# Nanobody mutations against a lactococcin 972 family bacteriocin

The target is a bacteriocin of the lactococcin 972 family, from the Terrabacteria group.

Target sequence: MNYAIKKYLLAGLTMCLMLFTLIPNVHAMSVVKSFKYDYNTVLGYNTNYHDYYYANIPDYAVYMKQSKAKIGGGWNYTRYQVIKYYGSNGSILW

Starting nanobody, numbered sequentially along the chain: QVQLQESGGGLVQAGGSLRLSCAASEHTFSDGAMGWFRQAPGKEREFVAAIRWSTGYTYYADSVKGRFTISRDNAKRTQYLQMSSLKPEDTAVYYCAADDTPELSPRRNQYAYWGQGTQVTVSS

Computed backbone of the complex, before any changes:
Amino acid sequence: MNYAIKKYLLAGLTMCLMLFTLIPNVHAMSVVKSFKYDYNTVLGYNTNYHDYYYANIPDYAVYMKQSKAKIGGGWNYTRYQVIKYYGSNGSILW
Amino acid sequence: QVQLQESGGGLVQAGGSLRLSCAASEHTFSDGAMGWFRQAPGKEREFVAAIRWSTGYTYYADSVKGRFTISRDNAKRTQYLQMSSLKPEDTAVYYCAADDTPELSPRRNQYAYWGQGTQVTVSS
Repeated sequence: MNYAIKKYLLAGLTMCLMLFTLIPNVHAMSVVKSFKYDYNTVLGYNTNYHDYYYANIPDYAVYMKQSKAKIGGGWNYTRYQVIKYYGSNGSILW
Repeated sequence: QVQLQESGGGLVQAGGSLRLSCAASEHTFSDGAMGWFRQAPGKEREFVAAIRWSTGYTYYADSVKGRFTISRDNAKRTQYLQMSSLKPEDTAVYYCAADDTPELSPRRNQYAYWGQGTQVTVSS
């Protein structure tokens, strides 16, 4: 039996558990970073929201701004991608 | 740019009811998420309820489930929070929130647009 290996494994597990308890749950802190949708140019409404991507941000971060870009379309719709930006103290960090 | 305006706050006795409204500007999304948060003095802003605009699907904080009902009226671009069985603990500034993402979230930091808030005071 290697006592030093067991000691380091126990210390590593303890540190991971402490880090886990200090780090917010991913689902609790996860926010939408980007998504896509279609604007129906005939009927005049948004539909078909898809391709969601998420960012993990600290609880103190806030929405700052977003960008919207046309990325495709068809005869009856325009496809957009939205990217959301988050930050703190006036600075975009996420 | 979406602009949100809350109304309907005021003073109400415990056990009473109150309906809050949140009107969105003509530039609102045809789908998205709308919701309510509240902040009592000395406390952090907390989630109350959210609704998906297109489907009417709802999500409630446990503390208000069964007492509060969120709804929307597409024609008026307005969402409502019907509050019943009010308690002194419900006393807070209530904020309307919205986001272009139709995915409901209890996290305040996901919501892009906010109203200025309306005071609700529940007296014993």

Nothing here is measured: all structures and effects on binding are computed predictions.

## Asp99Gly

Asp99, in the nanobody's CDR3, forms a salt bridge with target Lys84. Replacing it with glycine is predicted to be very harmful. The variant cannot be placed reliably on the target, plausibly because glycine both removes the charge and loosens the backbone. The starting design remains the template, the best design so far.

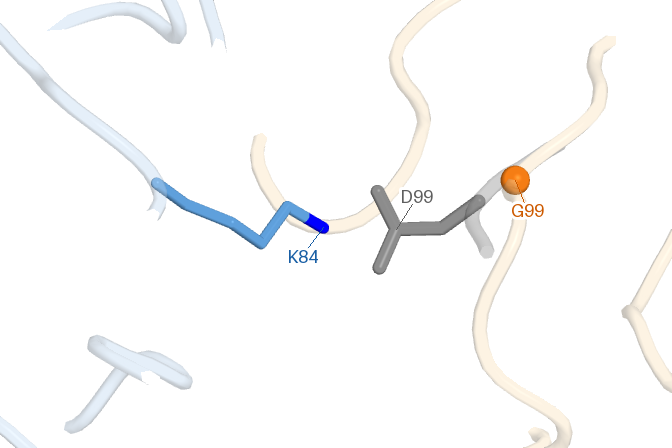
Asp99Gly beside target Lys84, with the old side chain in gray, the new residue in orange and the target in blue. Dashes in these pictures mark polar contacts in a single prediction; only those that persist from model to model count as bonds in the text.

## Tyr111Ser

Serine replaces CDR3 Tyr111, which only grazes target Tyr63. Predicted affinity is far lower, and the template stays. No dependable binding arrangement emerges. So slight a contact hardly explains the loss; the aromatic ring may instead support the shape of CDR3.

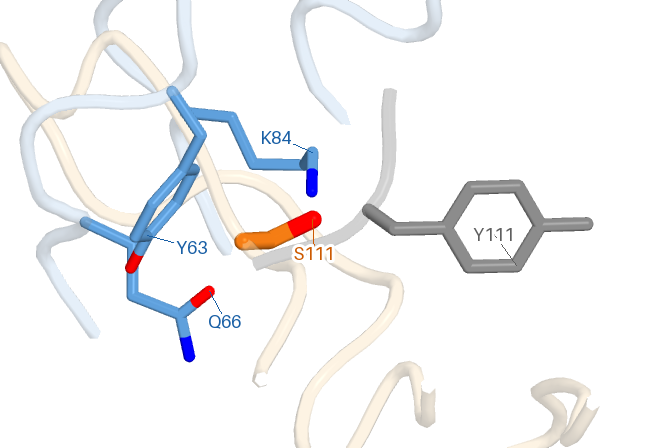
Tyr111Ser laid onto the template's pose, with target Tyr63, Gln66 and Lys84.

## Asp31Arg and Arg107His

This variant changes CDR1 Asp31 to arginine and CDR3 Arg107 to histidine. Asp31 rests against target Tyr49, while Arg107 lies against target Met29 and Ser30 and hydrogen-bonds to the latter's backbone. The pair is predicted to boost binding, and the variant becomes the template.

Arg31 only brushes Tyr49, His107 keeps the Met29 contact, and binder Glu103 gains contact with target Val32. A smaller residue at 107 may let the loop settle better, but neither mutation can be credited alone.

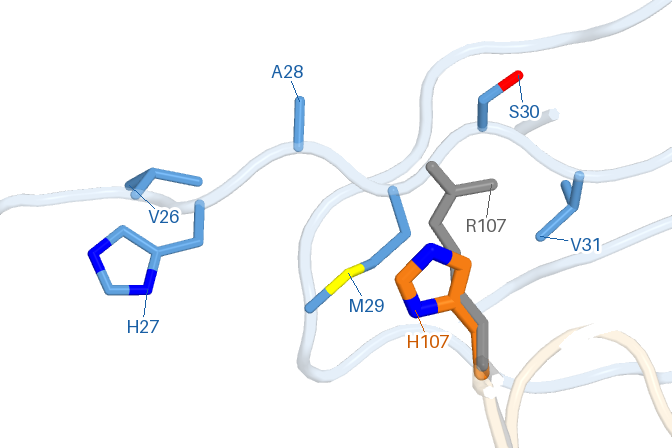
Arg107His with target Val26, His27, Ala28, Met29, Ser30 and Val31.

## Arg108Ile and Tyr113Phe

In CDR3, Arg108 becomes isoleucine and Tyr113 becomes phenylalanine. Arg108 hydrogen-bonds to the backbone of target Asp59, and Tyr113 just reaches target Gln66. Together the mutations are predicted to diminish binding sharply, and neither is kept. The modelled complex is too uncertain to show new contacts. Isoleucine's side chain cannot donate a hydrogen bond, a possible cause, although the effects are not separated.

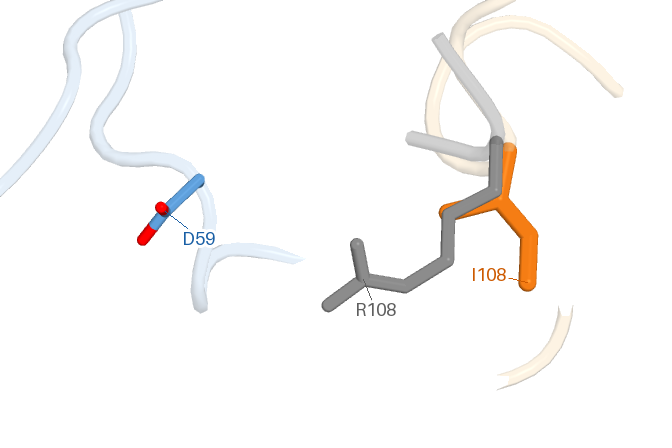
Arg108Ile beside target Asp59.

## Arg31Val

CDR1 Arg31, in light contact with target Tyr49, changes to valine. Predicted affinity is higher, so Val31 joins the template. Valine makes no lasting contact with the target, leaving the gain unexplained by contacts. A compact, uncharged residue may simply suit CDR1 better here.

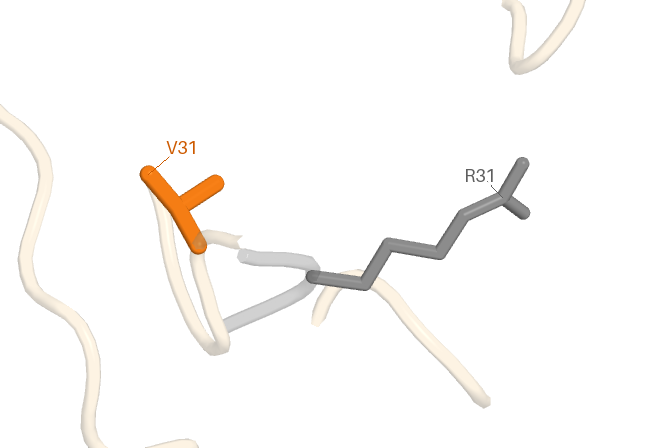
Arg31Val, with no target residue close enough to draw.

## Asn109Asp

Aspartate replaces CDR3 Asn109, which touches target Met29, hydrogen-bonds to the backbone of target Asp59 and Ala61, and pairs backbone to backbone with target Tyr63. The mutation is predicted to be highly harmful and is dropped.

The variant has no well-defined position on the target. Aspartate is similar in shape but lacks the amide's hydrogen-bond donor, and its negative charge probably sits poorly near backbone carbonyls and Asp59.

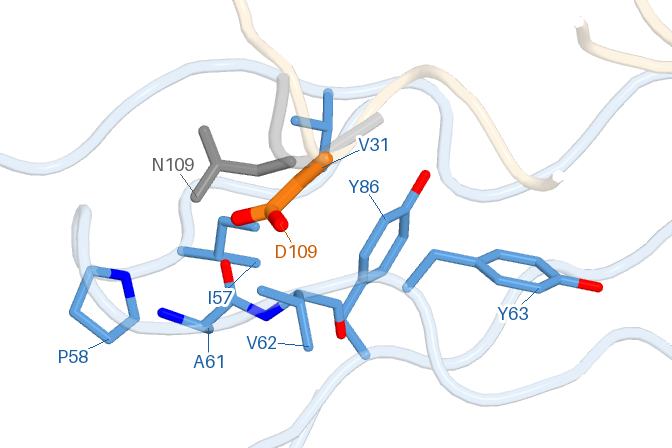
Asn109Asp laid onto the template's pose, with target Val31, Ile57, Pro58, Ala61, Val62, Tyr63 and Tyr86.

## Thr101Pro

CDR3 Thr101, which sits against target Val32 and Phe35, becomes proline. This is predicted to be helpful, and the template takes it on. Pro101 keeps the same partners, and binder Glu103 now also meets target Tyr52. The nonpolar ring likely suits this hydrophobic patch, and its restricted backbone may hold the loop in a favorable shape.

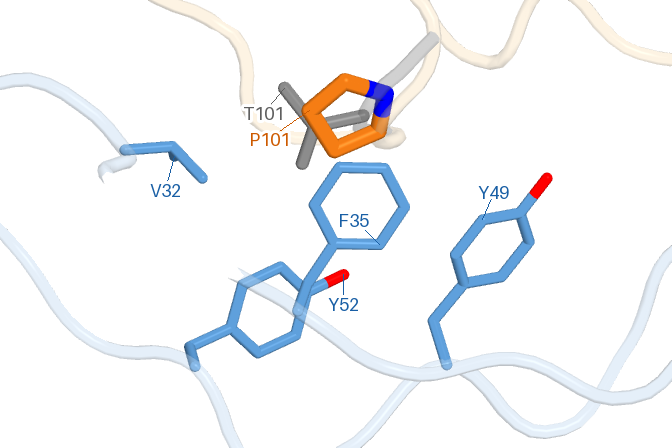
Thr101Pro with target Val32, Phe35, Tyr49 and Tyr52.

## Pro102Val

Valine replaces the neighboring Pro102, which leans on target Tyr49. Predicted affinity is much lower, so proline stays. Val102 contacts target Tyr52 instead. Binder Asp100 loses its hydrogen bond to target Gln66, and binder Glu103 loses its packing against target Val32 and Tyr52. These wider losses suggest that Pro102 positions the surrounding stretch of CDR3.

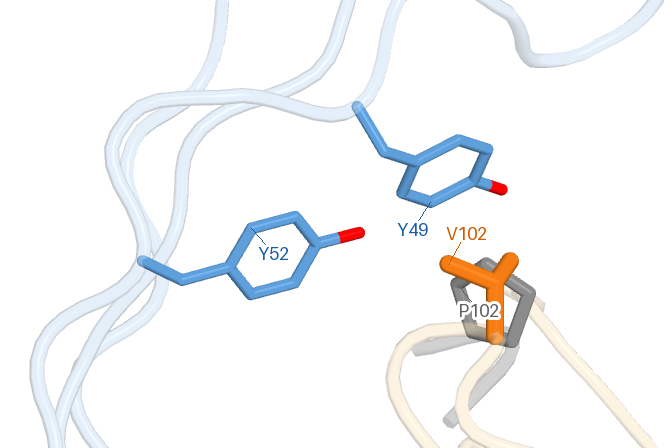
Pro102Val with target Tyr49 and Tyr52.

## Ser30Glu

The binder's Ser30, in CDR1, skims target Asn46 and Tyr49. Changing it to glutamate is predicted to be harmless but no real help, and the template is unchanged. Glu30 retains only a faint contact with Asn46. At this edge of the interface, the longer, charged side chain can probably remain in solvent.

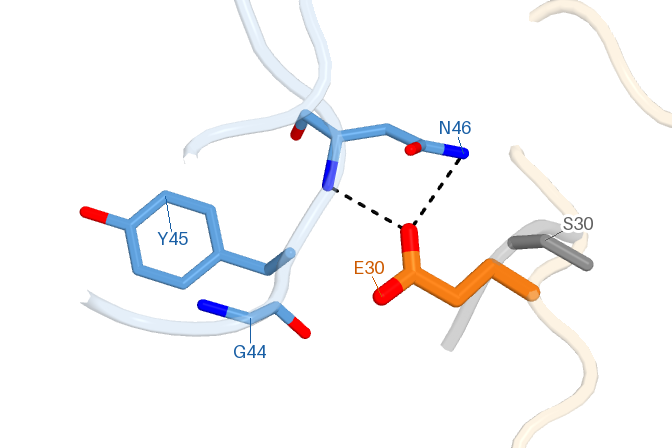
Ser30Glu with target Gly44, Tyr45 and Asn46.

## Arg108Gln

CDR3 Arg108, hydrogen-bonded to the backbone of target Asp59, becomes glutamine. The change is predicted to diminish binding and is not kept. Gln108 finds no stable partner on the target. Although it can donate hydrogen bonds, glutamine, like isoleucine, lacks arginine's reach and positive charge, which may both matter beside an acidic residue.

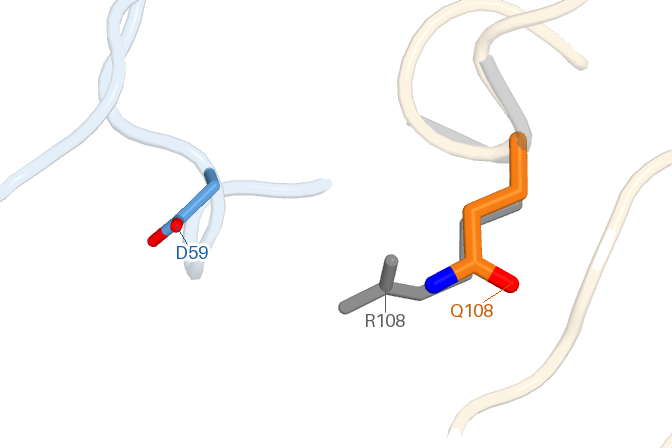
Arg108Gln beside target Asp59.

## Tyr113Met

Methionine replaces CDR3 Tyr113, which has only a glancing contact with target Gln66. Predicted affinity is about the same, and the template keeps tyrosine.

Met113 has no persistent target contact. Elsewhere, binder Phe29 and Asp100 gain packing against target Gln66 and Phe35, respectively, and binder Ser30 hydrogen-bonds to target Asn46, while binder Pro101 loses target Val32. These shifts appear to balance out. The tolerance here also points to Arg108Ile as the likelier cause of the earlier paired loss.

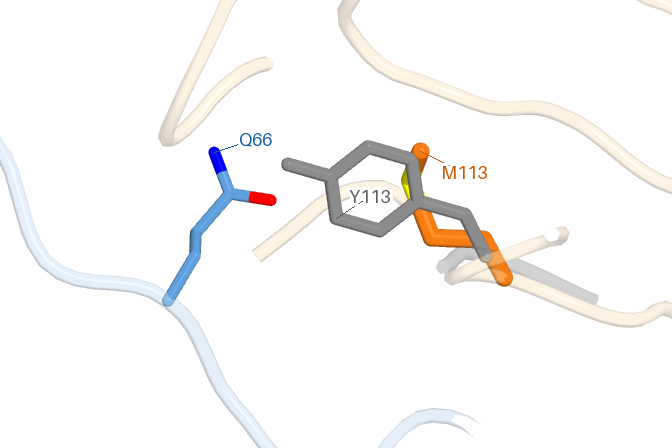
Tyr113Met beside target Gln66.

## Asp99Ser and Tyr111Asn

In CDR3, serine replaces Asp99, the salt-bridge partner of target Lys84, and asparagine replaces Tyr111, which lightly touches target Tyr63. The combination is predicted to be severely harmful and is discarded. It yields no trustworthy model of the complex. Losing the charge, the ring or both could be responsible, given the earlier single mutations at these positions.

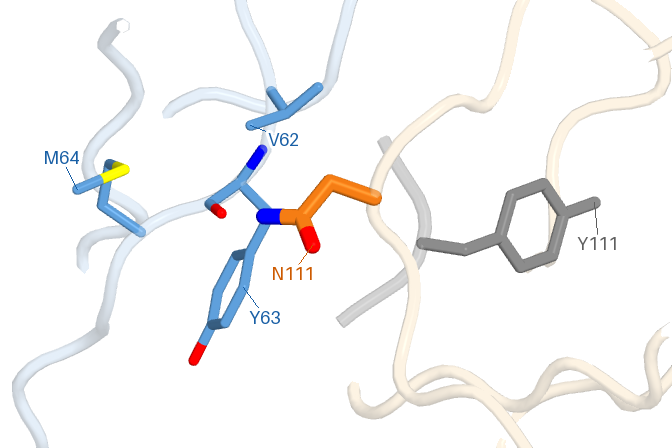
Tyr111Asn laid onto the template's pose, with target Val62, Tyr63 and Met64.

## Asp100Met

CDR3 Asp100 hydrogen-bonds to target Gln66. With methionine in its place, predicted affinity is essentially unchanged, and the template stays. Met100 lies against target Phe35, Tyr37 and Val82, while binder Pro101 loses contact with target Val32. Hydrophobic packing by the long, flexible side chain seems to make up for the missing hydrogen bond.

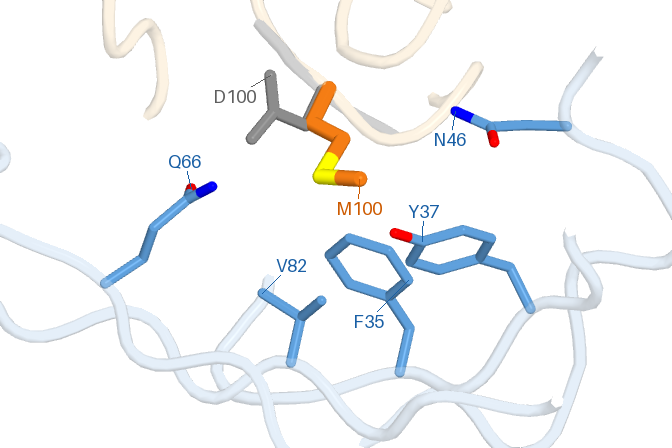
Asp100Met with target Phe35, Tyr37, Asn46, Gln66 and Val82.

## Asp100Val

The same Asp100, with its hydrogen bond to target Gln66, now becomes valine. This is predicted to be harmful, so aspartate remains. Val100 contacts only target Phe35, and binder Glu103 loses its hydrogen bond to target Tyr54. Short, branched valine probably gives up the polar interaction without reaching as much hydrophobic surface as methionine does.

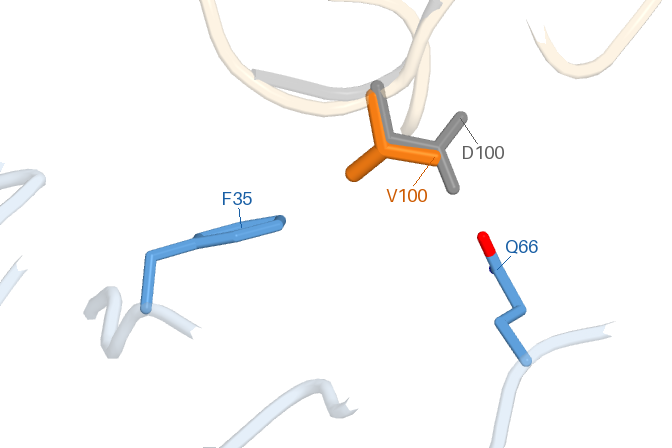
Asp100Val with target Phe35 and Gln66.

## Asp100Gly and Glu103Asp

This variant turns Asp100 into glycine and shortens Glu103 to aspartate, both in CDR3. Asp100 bonds to target Gln66, while Glu103 lies against target Val32 and Tyr52 and hydrogen-bonds to target Tyr54. The pair is predicted to diminish binding greatly and is not carried forward.

Where the variant would sit is unclear. Glycine may slacken the loop and aspartate may fall short of Tyr54, but their shares of the loss are unknown.

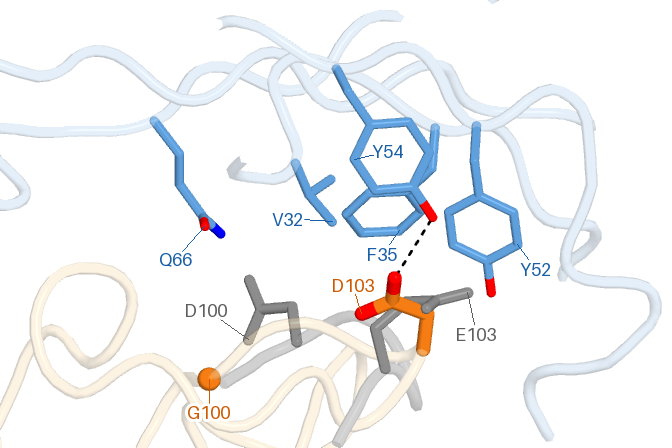
Glu103Asp and Asp100Gly with target Val32, Phe35, Tyr52, Tyr54 and Gln66.

## Ser30Thr

Threonine replaces the binder's CDR1 Ser30, which brushes target Asn46 and Tyr49. The mutation is predicted to be neutral, and the template keeps serine. Thr30 makes the same marginal contacts. As with glutamate, this suggests that little depends on this side chain.

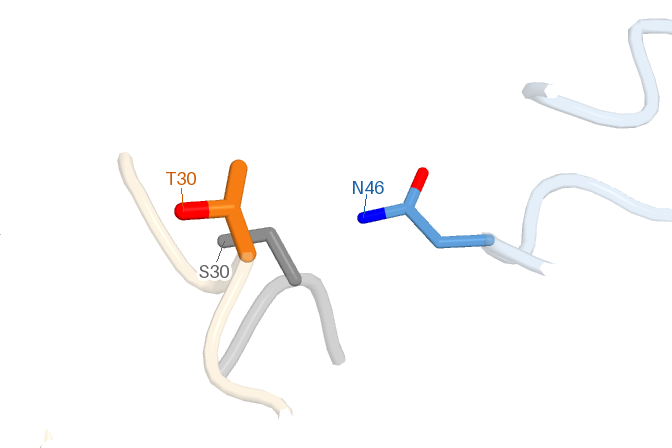
Ser30Thr beside target Asn46.

## Asp99Ser

CDR3 Asp99, salt-bridged to target Lys84, changes to serine, this time alone. Predicted affinity is far lower, and the template stands.

Ser99 scarcely reaches Lys84. Binder Asn109 and Gln110 lose their backbone hydrogen bonds to target Tyr63 and Lys84, respectively, and binder Glu103 loses target Val32. New packing of binder Asp100 against target Phe35 and binder Pro101 against target Tyr52 does not compensate. Together with Asp99Gly, this suggests that the salt bridge anchors much of the loop.

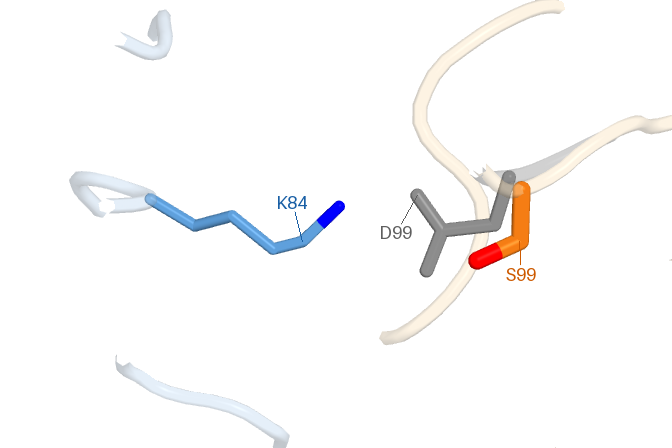
Asp99Ser beside target Lys84.

## Asp31Val, Thr101Pro and Arg107His together

The best design overall carries these three changes from the start. Its predicted affinity is far higher than the starting nanobody's, and its interface is modelled with confidence.

Final sequence: QVQLQESGGGLVQAGGSLRLSCAASEHTFSVGAMGWFRQAPGKEREFVAAIRWSTGYTYYADSVKGRFTISRDNAKRTQYLQMSSLKPEDTAVYYCAADDPPELSPHRNQYAYWGQGTQVTVSS

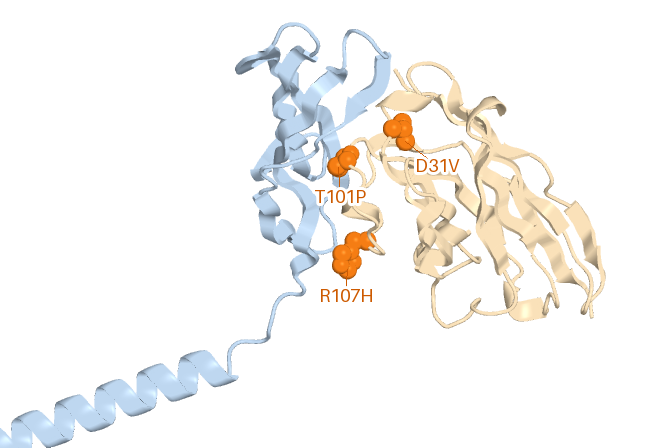
The whole final complex, with the target in pale blue, the binder in pale orange and the side chains that differ from the start as orange spheres.

## What this target wants from a binder

The predictions favor an interface carried by CDR3. Its polar positions call for aspartate at 99 to pair with target Lys84, arginine at 108 to reach the backbone of target Asp59, and asparagine's neutral amide at 109 for the backbone of target Asp59 and Ala61. Binder Glu103 spans target Val32, Tyr52 and Tyr54, though it is never mutated alone. Binder Gln110 contacts target Val31, Val32 and Lys84, and binder Ala112 meets target Tyr63; neither is varied.

Against target Val32, Phe35 and Tyr49, the predictions favor rigid, nonpolar prolines at binder positions 101 and 102. Position 100 accepts either a hydrogen-bonding aspartate or a long, hydrophobic methionine. Valine is preferred to arginine at 31, while histidine at 107, against target Met29, is supported only as part of a pair. Binder positions 30 and 113 tolerate the single mutations tried.

The changes to avoid, by these predictions, are removing the charge at 99, putting an acid at 109, swapping Arg108 for a shorter neutral residue, placing valine at 100 or 102, and trading Tyr111 for a small polar residue, despite its slight contact with the target.